User: My starting design is an antibody Fv against a ribosome-associated protein from the Terrabacteria group, possibly a single domain of it.

Target: MQEIRIHTEYIKLTQFLKWANIAATGSEANQMIRSGMVKVNGQVELRRGRKLYPGDCVEVKGAGLYCVIGGGSAEGASEGIDPEQLQKLPES

Starting design: VH: QVQLQQSGPRLVRPSQTLSLTCAISGDSVSATLSFWSWIRQSPSRGLEWLGRTFYTTEWHNDYAVSVKSRITVNPDTSRNQFTLQLNSVTPEDTALYYCARGFLKDEGDHDQDFEYWGQGTLVTVSS VL: QSALTQPASVSGSPGQSITISCTGTSSDVRNEDEVNWYQQHPDKAPKVLLYEASKRASGVSSRFSGSKSGNTASLTISGLQAEDQADYHCSSFTNNGQLVFGGGTKLTVL

Folding the sequences together gives this model.
């Protein structure tokens, strides 16, 4: 189990996978999520924008368990780079 | 359009297994980004999500904590349907049961919504 | 108790606007952008009205609108009509990823 410190109130799941160096790119992170390789708090998560707060744990198939811990004084929502703006799929 | 048709018994005895089936038309039970859920409704608890099945590169299940020890939701690709089995029922399981299809839209952070519902099956658990 | 709190009932007259709230705690509702709203007439399945707090589902009248502030989402129905008389439910996710519904709100059109 690895502890991953964030300096904001939360981090989105695709951003977390990059922040924790589990995925090299947003595209790789998105594919990992959409294929069911990622669990948050024991449940498969397919939502790229799932917000993760201190105390949440992410399990990645083949990589292990990564838990979010807080940095203390960070305030407000962090939007960072939002991978959803880089990738869209047609709706059926 | 996606349509969901429910079937199954309306009366189940305590301690027995409640079994319901939801037949799907207009989509495949193995379609990616589709979630096949069971939701029930009672006067005392309102709407209650029970669990789901869905496919990515393999089949997955998620179950509500309150029923996790008693519930199974299974896909059936050959009949294009999915089932609910709820073991060891009590009168507290008396409810109107719905199947529903959720879909994960790919515009970033958006959640699944239950746009398609079955017609509902009122199941009474009584001796 | 539900992790999402809704008023048990609201009422309004034709032509008025009404608002139904759906409130979670920060420990129980982690993402207010995940709120959906459903309308349910008697003996019918729920029908999705709004998803992601404010986006209207296909075919839903612009009289239905949604907003969020903090841990509270709101459904507003403007130009109230008799057919709006129904139960209204919100849904979201708990911190454990469990889908939860509010207790429901009965809207009476006077």
């Amino acid at each position: 189990m690895q502890e991953i410190r964030i300096h904001t109130e939360y981090i989105k799941l695709t951003q977390f996978l990059k922040w924790a160096n589990i995925a090299a790119t947003g595209s790789e992170a998105n594919q990992m999520i959409r294929s069911g390789m990622v669990k948050v708090n024991g449940q498969v998560e397919l939502r790229r924008g799932r917000k993760l707060y201190p105390g949440d744990c992410v399990e990645v198939k083949g990589a292990g368990l990564y838990c979010v811990i807080g940095g203390g004084s960070a305030e407000g929502a962090s939007e960072g780079i939002d991978p959803e703006q880089l990738q869209k799929l047609p709706e059926s | 359009q996606v349509q969901l048709q429910q079937s199954g018994p309306r009366l189940v005895r305590p301690s027995q297994t409640l079994s319901l089936t939801c037949a799907i038309s207009g989509d495949s039970v193995s379609a990616t980004l589709s979630f096949w859920s069971w939701i029930r409704q009672s006067p005392s608890r309102g709407l209650e999500w029970l669990g789901r099945t869905f496919y990515t590169t393999e089949w997955h299940n998620d179950y509500a904590v309150s029923v996790k020890s008693r519930i199974t939701v299974n896909p059936d690709t050959s009949r294009n349907q999915f089932t609910l089995q709820l073991n060891s029922v009590t009168p507290e399981d008396t409810a109107l049961y719905y199947c529903a299809r959720g879909f994960l839209k790919d515009e970033g952070d958006h959640d699944q919504d239950f746009e398609y519902w079955g017609q509902g099956t009122l199941v009474t658990v009584s001796s | 108790q539900s992790a999402l709190t809704q008023p048990a009932s609201v009422s309004g007259s034709p032509g008025q606007s009404i608002t139904i709230s759906c409130t979670g705690t920060s420990s129980d509702v982690r993402n207010e952008d995940e709120v959906n709203w459903y309308q349910q007439h008697p003996d019918k399945a729920p029908k999705v009205l709004l998803y992601e707090a404010s986006k209207r589902a296909s075919g839903v009248s612009s009289r239905f609108s949604g907003s969020k502030s903090g841990n509270t989402a709101s459904l507003t129905i403007s130009g109230l009509q008799a057919e709006d008389q129904a139960d209204y439910h919100c849904s979201s996710f708990t911190n454990n990823g469990q889908l939860v519904f509010g207790g429901g709100t009965k809207l009476t059109v006077l």

How does it sit?

Reply: All structures and binding effects here come from computation rather than experiment. Numbering is sequential along each chain, and residues without a heavy-chain or light-chain label are the target's.

Heavy-chain F35, F54, H60 and L104 cover a hydrophobic patch formed by target V44 and L46. Nearby, heavy-chain D106 forms a salt bridge with R34, while heavy-chain D111 and light-chain E34 pair with R47.

User: What does heavy-chain F35Y+G108S do?

Reply: It is predicted to be very helpful and becomes the baseline. Tyrosine rests against L46 as phenylalanine did, and the serine in CDR-H3 has no lasting contact. Neighboring heavy-chain D109 gains a salt bridge to R34 and a hydrogen bond to the R48 backbone. Serine may restrain the loop usefully, though neither replacement is tested alone.

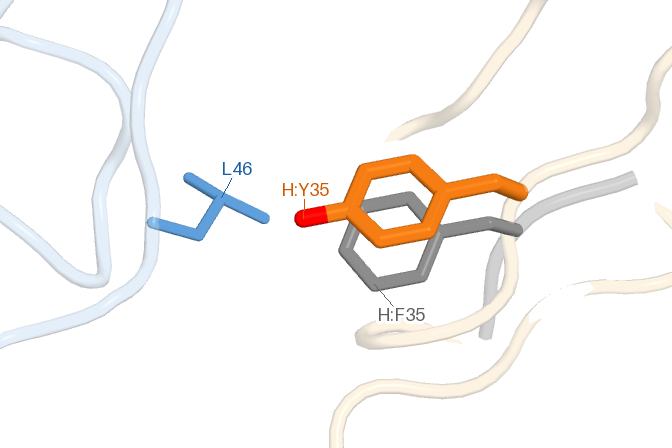
Heavy-chain F35Y beside L46, with the old side chain gray, the new one orange and the target blue. Dashes in these pictures mark polar contacts in a single prediction; the description keeps to bonds found in a majority of the models.

User: And heavy-chain F54L+D106P?

Reply: This variant is expected to reduce affinity sharply. Leucine keeps the ring's contact with L46 but misses V44. Proline, lacking both charge and a backbone NH, gives up the R34 salt bridge and R48 hydrogen bond. New backbone bonds nearby apparently cannot compensate.

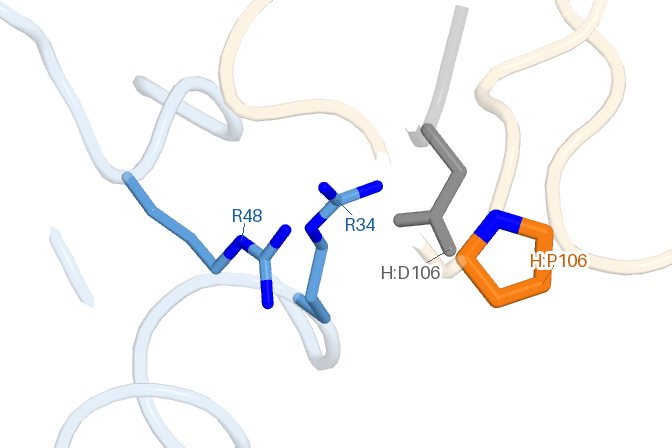
Heavy-chain D106P with target R34 and R48.

User: What about heavy-chain L104I+H110D with light-chain F93Y?

Reply: Together they are predicted to be helpful, so the baseline takes all three. Isoleucine lies against L46 and R47, where leucine met R34 and L46, and heavy-chain L33 now covers R34. The other replaced positions have no stable contact before or after. Isoleucine's branching may fit better, but its share is uncertain.

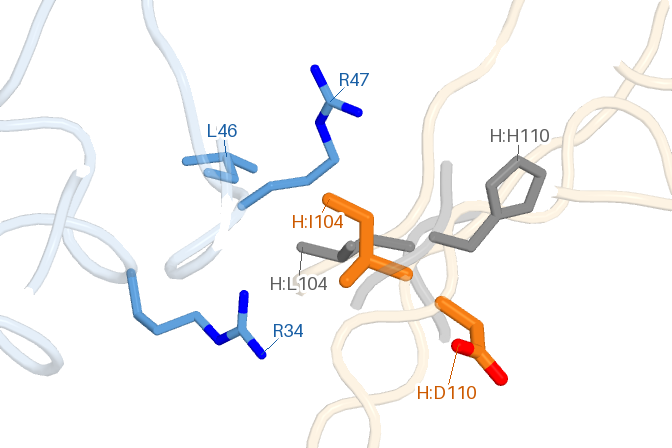
Heavy-chain L104I+H110D with target R34, L46 and R47.

User: How does heavy-chain R52K+E58Y fare?

Reply: It is predicted to be very harmful. Lysine loses arginine's faint contact with Q43 and V44. Tyrosine hydrogen-bonds to the G36 backbone but removes a negative charge near K61. Backbone bonds to R48 and Q43 disappear elsewhere, which may outweigh the new bond.

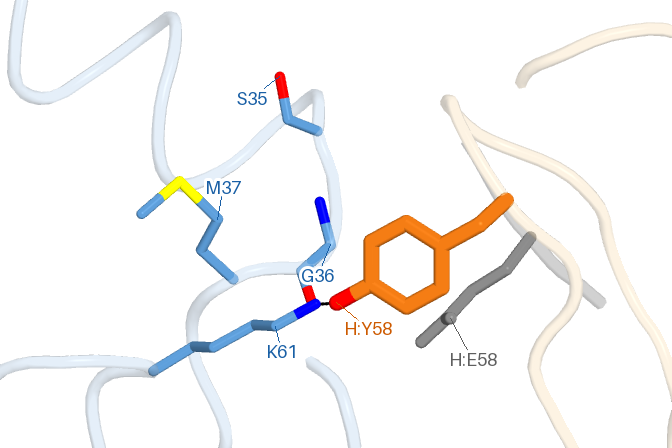
Heavy-chain E58Y with target S35, G36 and K61.

User: Suppose I combine heavy-chain F54Y+T56V with light-chain R30L?

Reply: That is expected to reduce affinity greatly, and the complex cannot be modelled reliably. In the baseline, the phenylalanine covers V44 and L46, the threonine hydrogen-bonds to the S35 backbone, and the arginine lies against R50. Valine lacks threonine's hydroxyl, while tyrosine adds one near a hydrophobic patch; either might contribute.

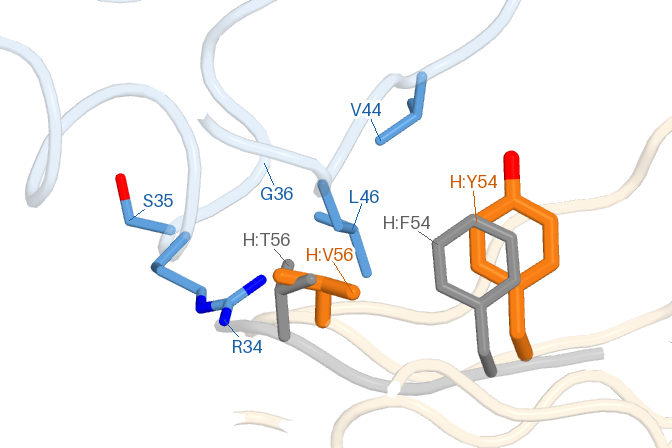
Heavy-chain F54Y+T56V with target S35, V44 and L46.

User: What happens with heavy-chain I104L+D109Y?

Reply: The pair is predicted to be strongly harmful. Leucine keeps isoleucine's partners and adds R34. Tyrosine merely leans on R48, whereas aspartate formed salt bridges with R34 and R48 and hydrogen-bonded to the R48 and G49 backbones. Losing that network is the likelier cause.

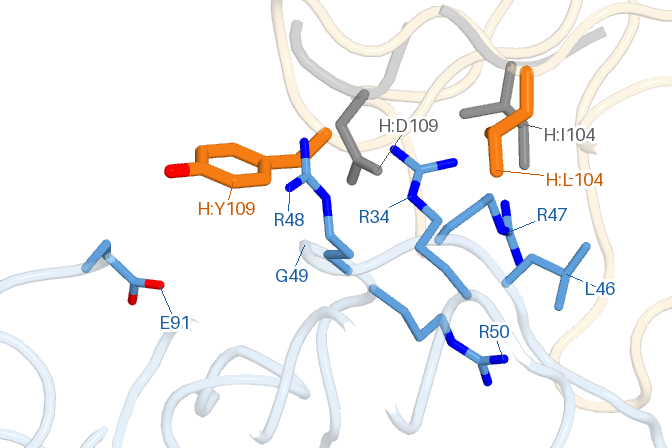
Heavy-chain I104L+D109Y with target R34, L46, R47 and R48.

User: And heavy-chain F54G+D109R with light-chain N31D?

Reply: These are expected to reduce affinity steeply, with no dependable binding arrangement. Glycine removes the ring over V44 and L46, and arginine puts positive charge where aspartate paired with R34 and R48. Both are plausible costs, whereas light-chain N31 only grazes Y53 in the baseline.

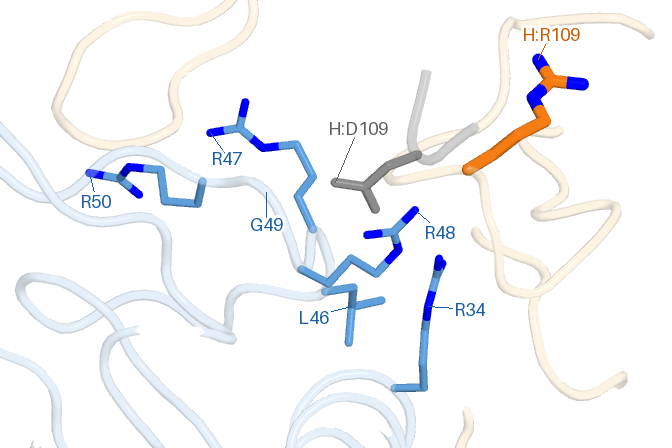
Heavy-chain D109R with target R34, R47 and R48.

User: What of heavy-chain S108G with light-chain R30L+N96S?

Reply: This combination is predicted to be very harmful, and its placement is too uncertain to read contacts from. The baseline's serine and asparagine only skim the target, while its arginine contacts R50 despite their like charges. A looser CDR-H3 or loss of that contact might be responsible.

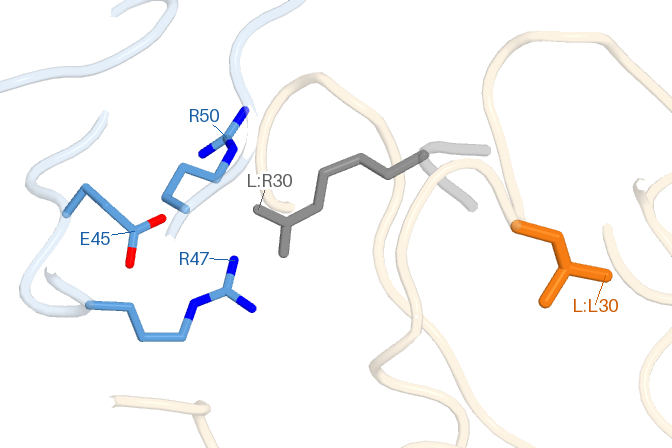
Light-chain R30L, with the variant laid onto the earlier design's pose, near target E45, R47 and R50.

User: How about heavy-chain D111H+Q112E?

Reply: It is expected to enhance affinity and becomes the baseline. Histidine sits against R47 as aspartate did, and neither glutamine nor glutamate holds a target contact. Elsewhere, R47 gains a salt bridge with light-chain E52 and a backbone hydrogen bond with heavy-chain D109, suggesting an indirect benefit.

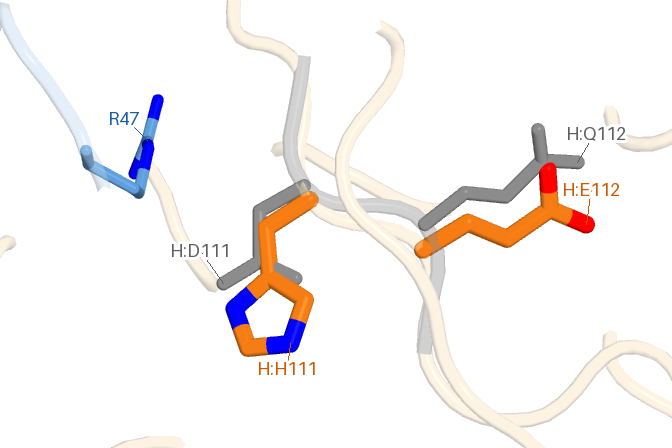
Heavy-chain D111H+Q112E with target R47.

User: What does heavy-chain S108R with light-chain N31E+D33E give?

Reply: A variant predicted to be severely harmful. Light-chain D33 loses its K51 salt bridge on becoming the longer glutamate, so reach may matter as well as charge. The other new side chains find no steady partner, and heavy-chain contacts with L46 and R47 thin out.

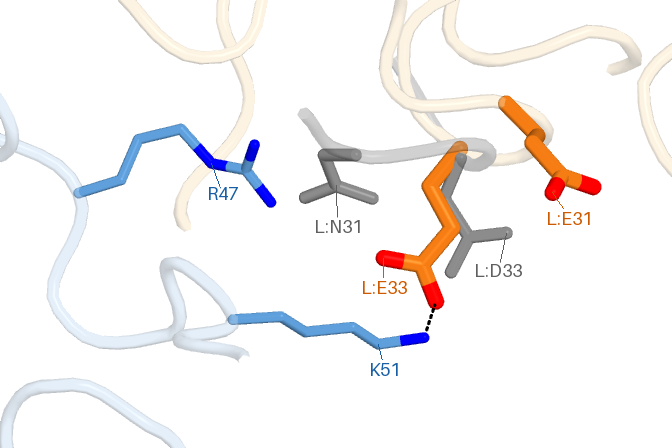
Light-chain N31E+D33E with target R47 and K51.

User: And heavy-chain T57E with light-chain R30L?

Reply: They are expected to reduce affinity by a wide margin. Glutamate brushes S35 just as threonine did, and leucine loses only a marginal contact with Y53. The contacts do not explain so large an effect.

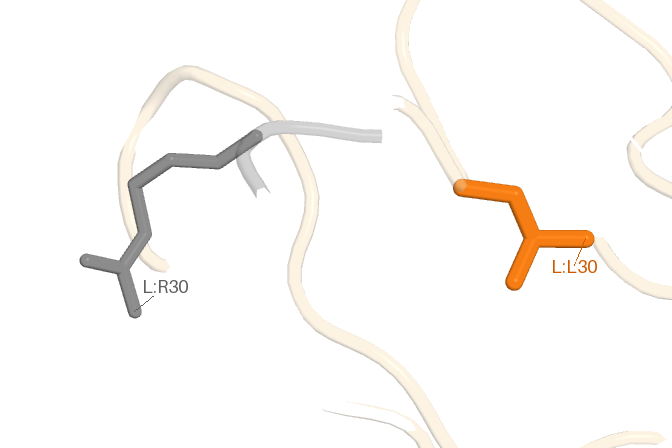
Light-chain R30L, with the old binder laid onto the new pose and no target residue close enough to draw.

User: What about light-chain V29S+R56P+N96S?

Reply: This set is predicted to be harmful. The first two positions stay off the target, and the third remains at the fringe of N41 and Q43. Light-chain Q98 even gains a hydrogen bond to Q43, so the contacts leave the loss unexplained.

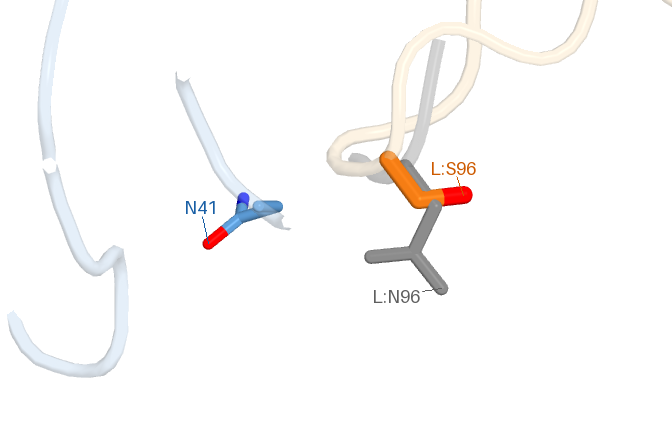
Light-chain N96S beside target N41.

User: Suppose light-chain N96S comes with heavy-chain Y35W?

Reply: That pairing is expected to reduce affinity. Serine settles more closely against N41, and tryptophan keeps tyrosine's contact with L46. However, heavy-chain T56 and I104 both lose L46, perhaps crowded out by the larger ring.

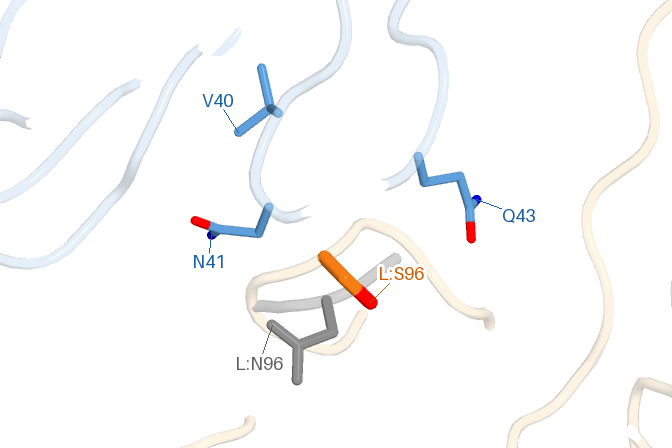
Light-chain N96S with target V40, N41 and Q43.

User: How does heavy-chain Y35F with light-chain E34G+N95R compare?

Reply: It is predicted to be harmless but no real improvement, so the baseline stays. Phenylalanine still covers L46. Glycine drops the R47 salt bridge, while arginine keeps asparagine's backbone bonds to N41 and R50 and adds a salt bridge to D56. Loss and gain may cancel.

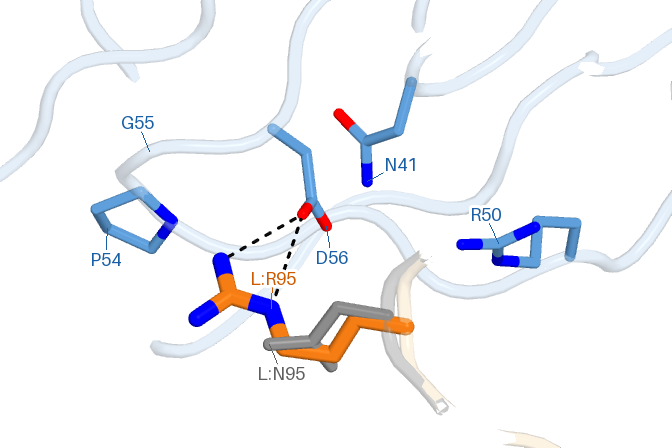
Light-chain N95R with target N41, R50 and D56.

User: And heavy-chain D109N with light-chain E34R?

Reply: Affinity is expected to stay about level, and the baseline is kept. Asparagine loses aspartate's salt bridges but still contacts R47 and bonds to the R48 backbone. Arginine replaces an attraction to R47 with like charge near R47 and R50. New contacts, including heavy-chain T57 bonding to S35, may compensate, but only partly explain this tolerance.

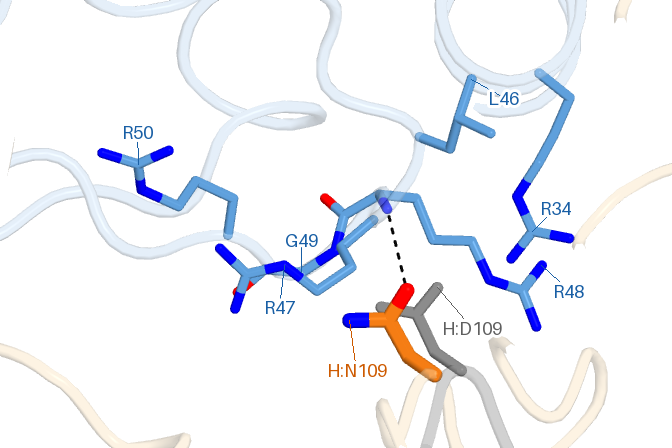
Heavy-chain D109N with target R34, R47, R48 and G49.

User: Which design is best overall?

Reply: The one carrying heavy-chain F35Y+L104I+G108S+H110D+D111H+Q112E and light-chain F93Y. Together, these are expected to enhance affinity greatly over the start, and the interface is modelled confidently.

Final design: VH: QVQLQQSGPRLVRPSQTLSLTCAISGDSVSATLSYWSWIRQSPSRGLEWLGRTFYTTEWHNDYAVSVKSRITVNPDTSRNQFTLQLNSVTPEDTALYYCARGFIKDESDDHEDFEYWGQGTLVTVSS VL: QSALTQPASVSGSPGQSITISCTGTSSDVRNEDEVNWYQQHPDKAPKVLLYEASKRASGVSSRFSGSKSGNTASLTISGLQAEDQADYHCSSYTNNGQLVFGGGTKLTVL

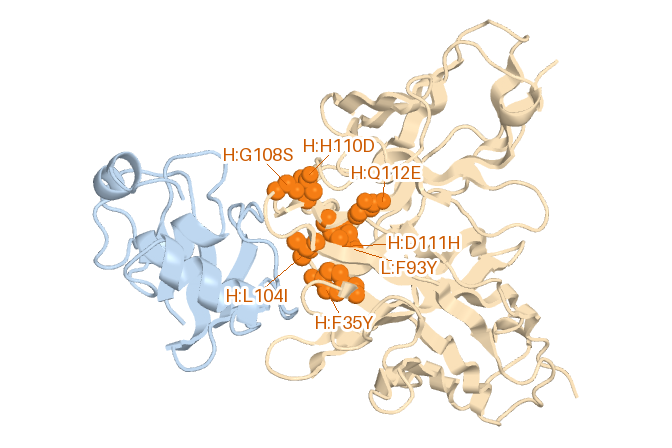
The whole final complex, with the target pale blue, the binder pale orange and side chains that differ from the start as orange spheres.

User: What does this target want from a binder?

Reply: The predictions favor close-fitting cover over V44 and L46: aromatic rings at heavy-chain 35 and 54, a branched hydrophobic side chain at heavy-chain 104, and heavy-chain T56, whose hydroxyl reaches the S35 backbone.

Around that patch, they favor acidic partners for the target's basic residues: heavy-chain D106 and D109 for R34 and R48, heavy-chain E58 for K61, light-chain D33 for K51, and light-chain E34 and E52 for R47. Not every salt bridge appears essential, since variants replacing light-chain E34 hold level, even one that also carries heavy-chain D109N. At heavy-chain 109, being small and polar may matter more than charge.

They disfavor variants with bulky residues at heavy-chain 109, tryptophan at heavy-chain 35, proline at heavy-chain 106, the tested replacements of heavy-chain F54, or light-chain R30L, D33E or N96S. Each came with other replacements, so individual blame remains an inference.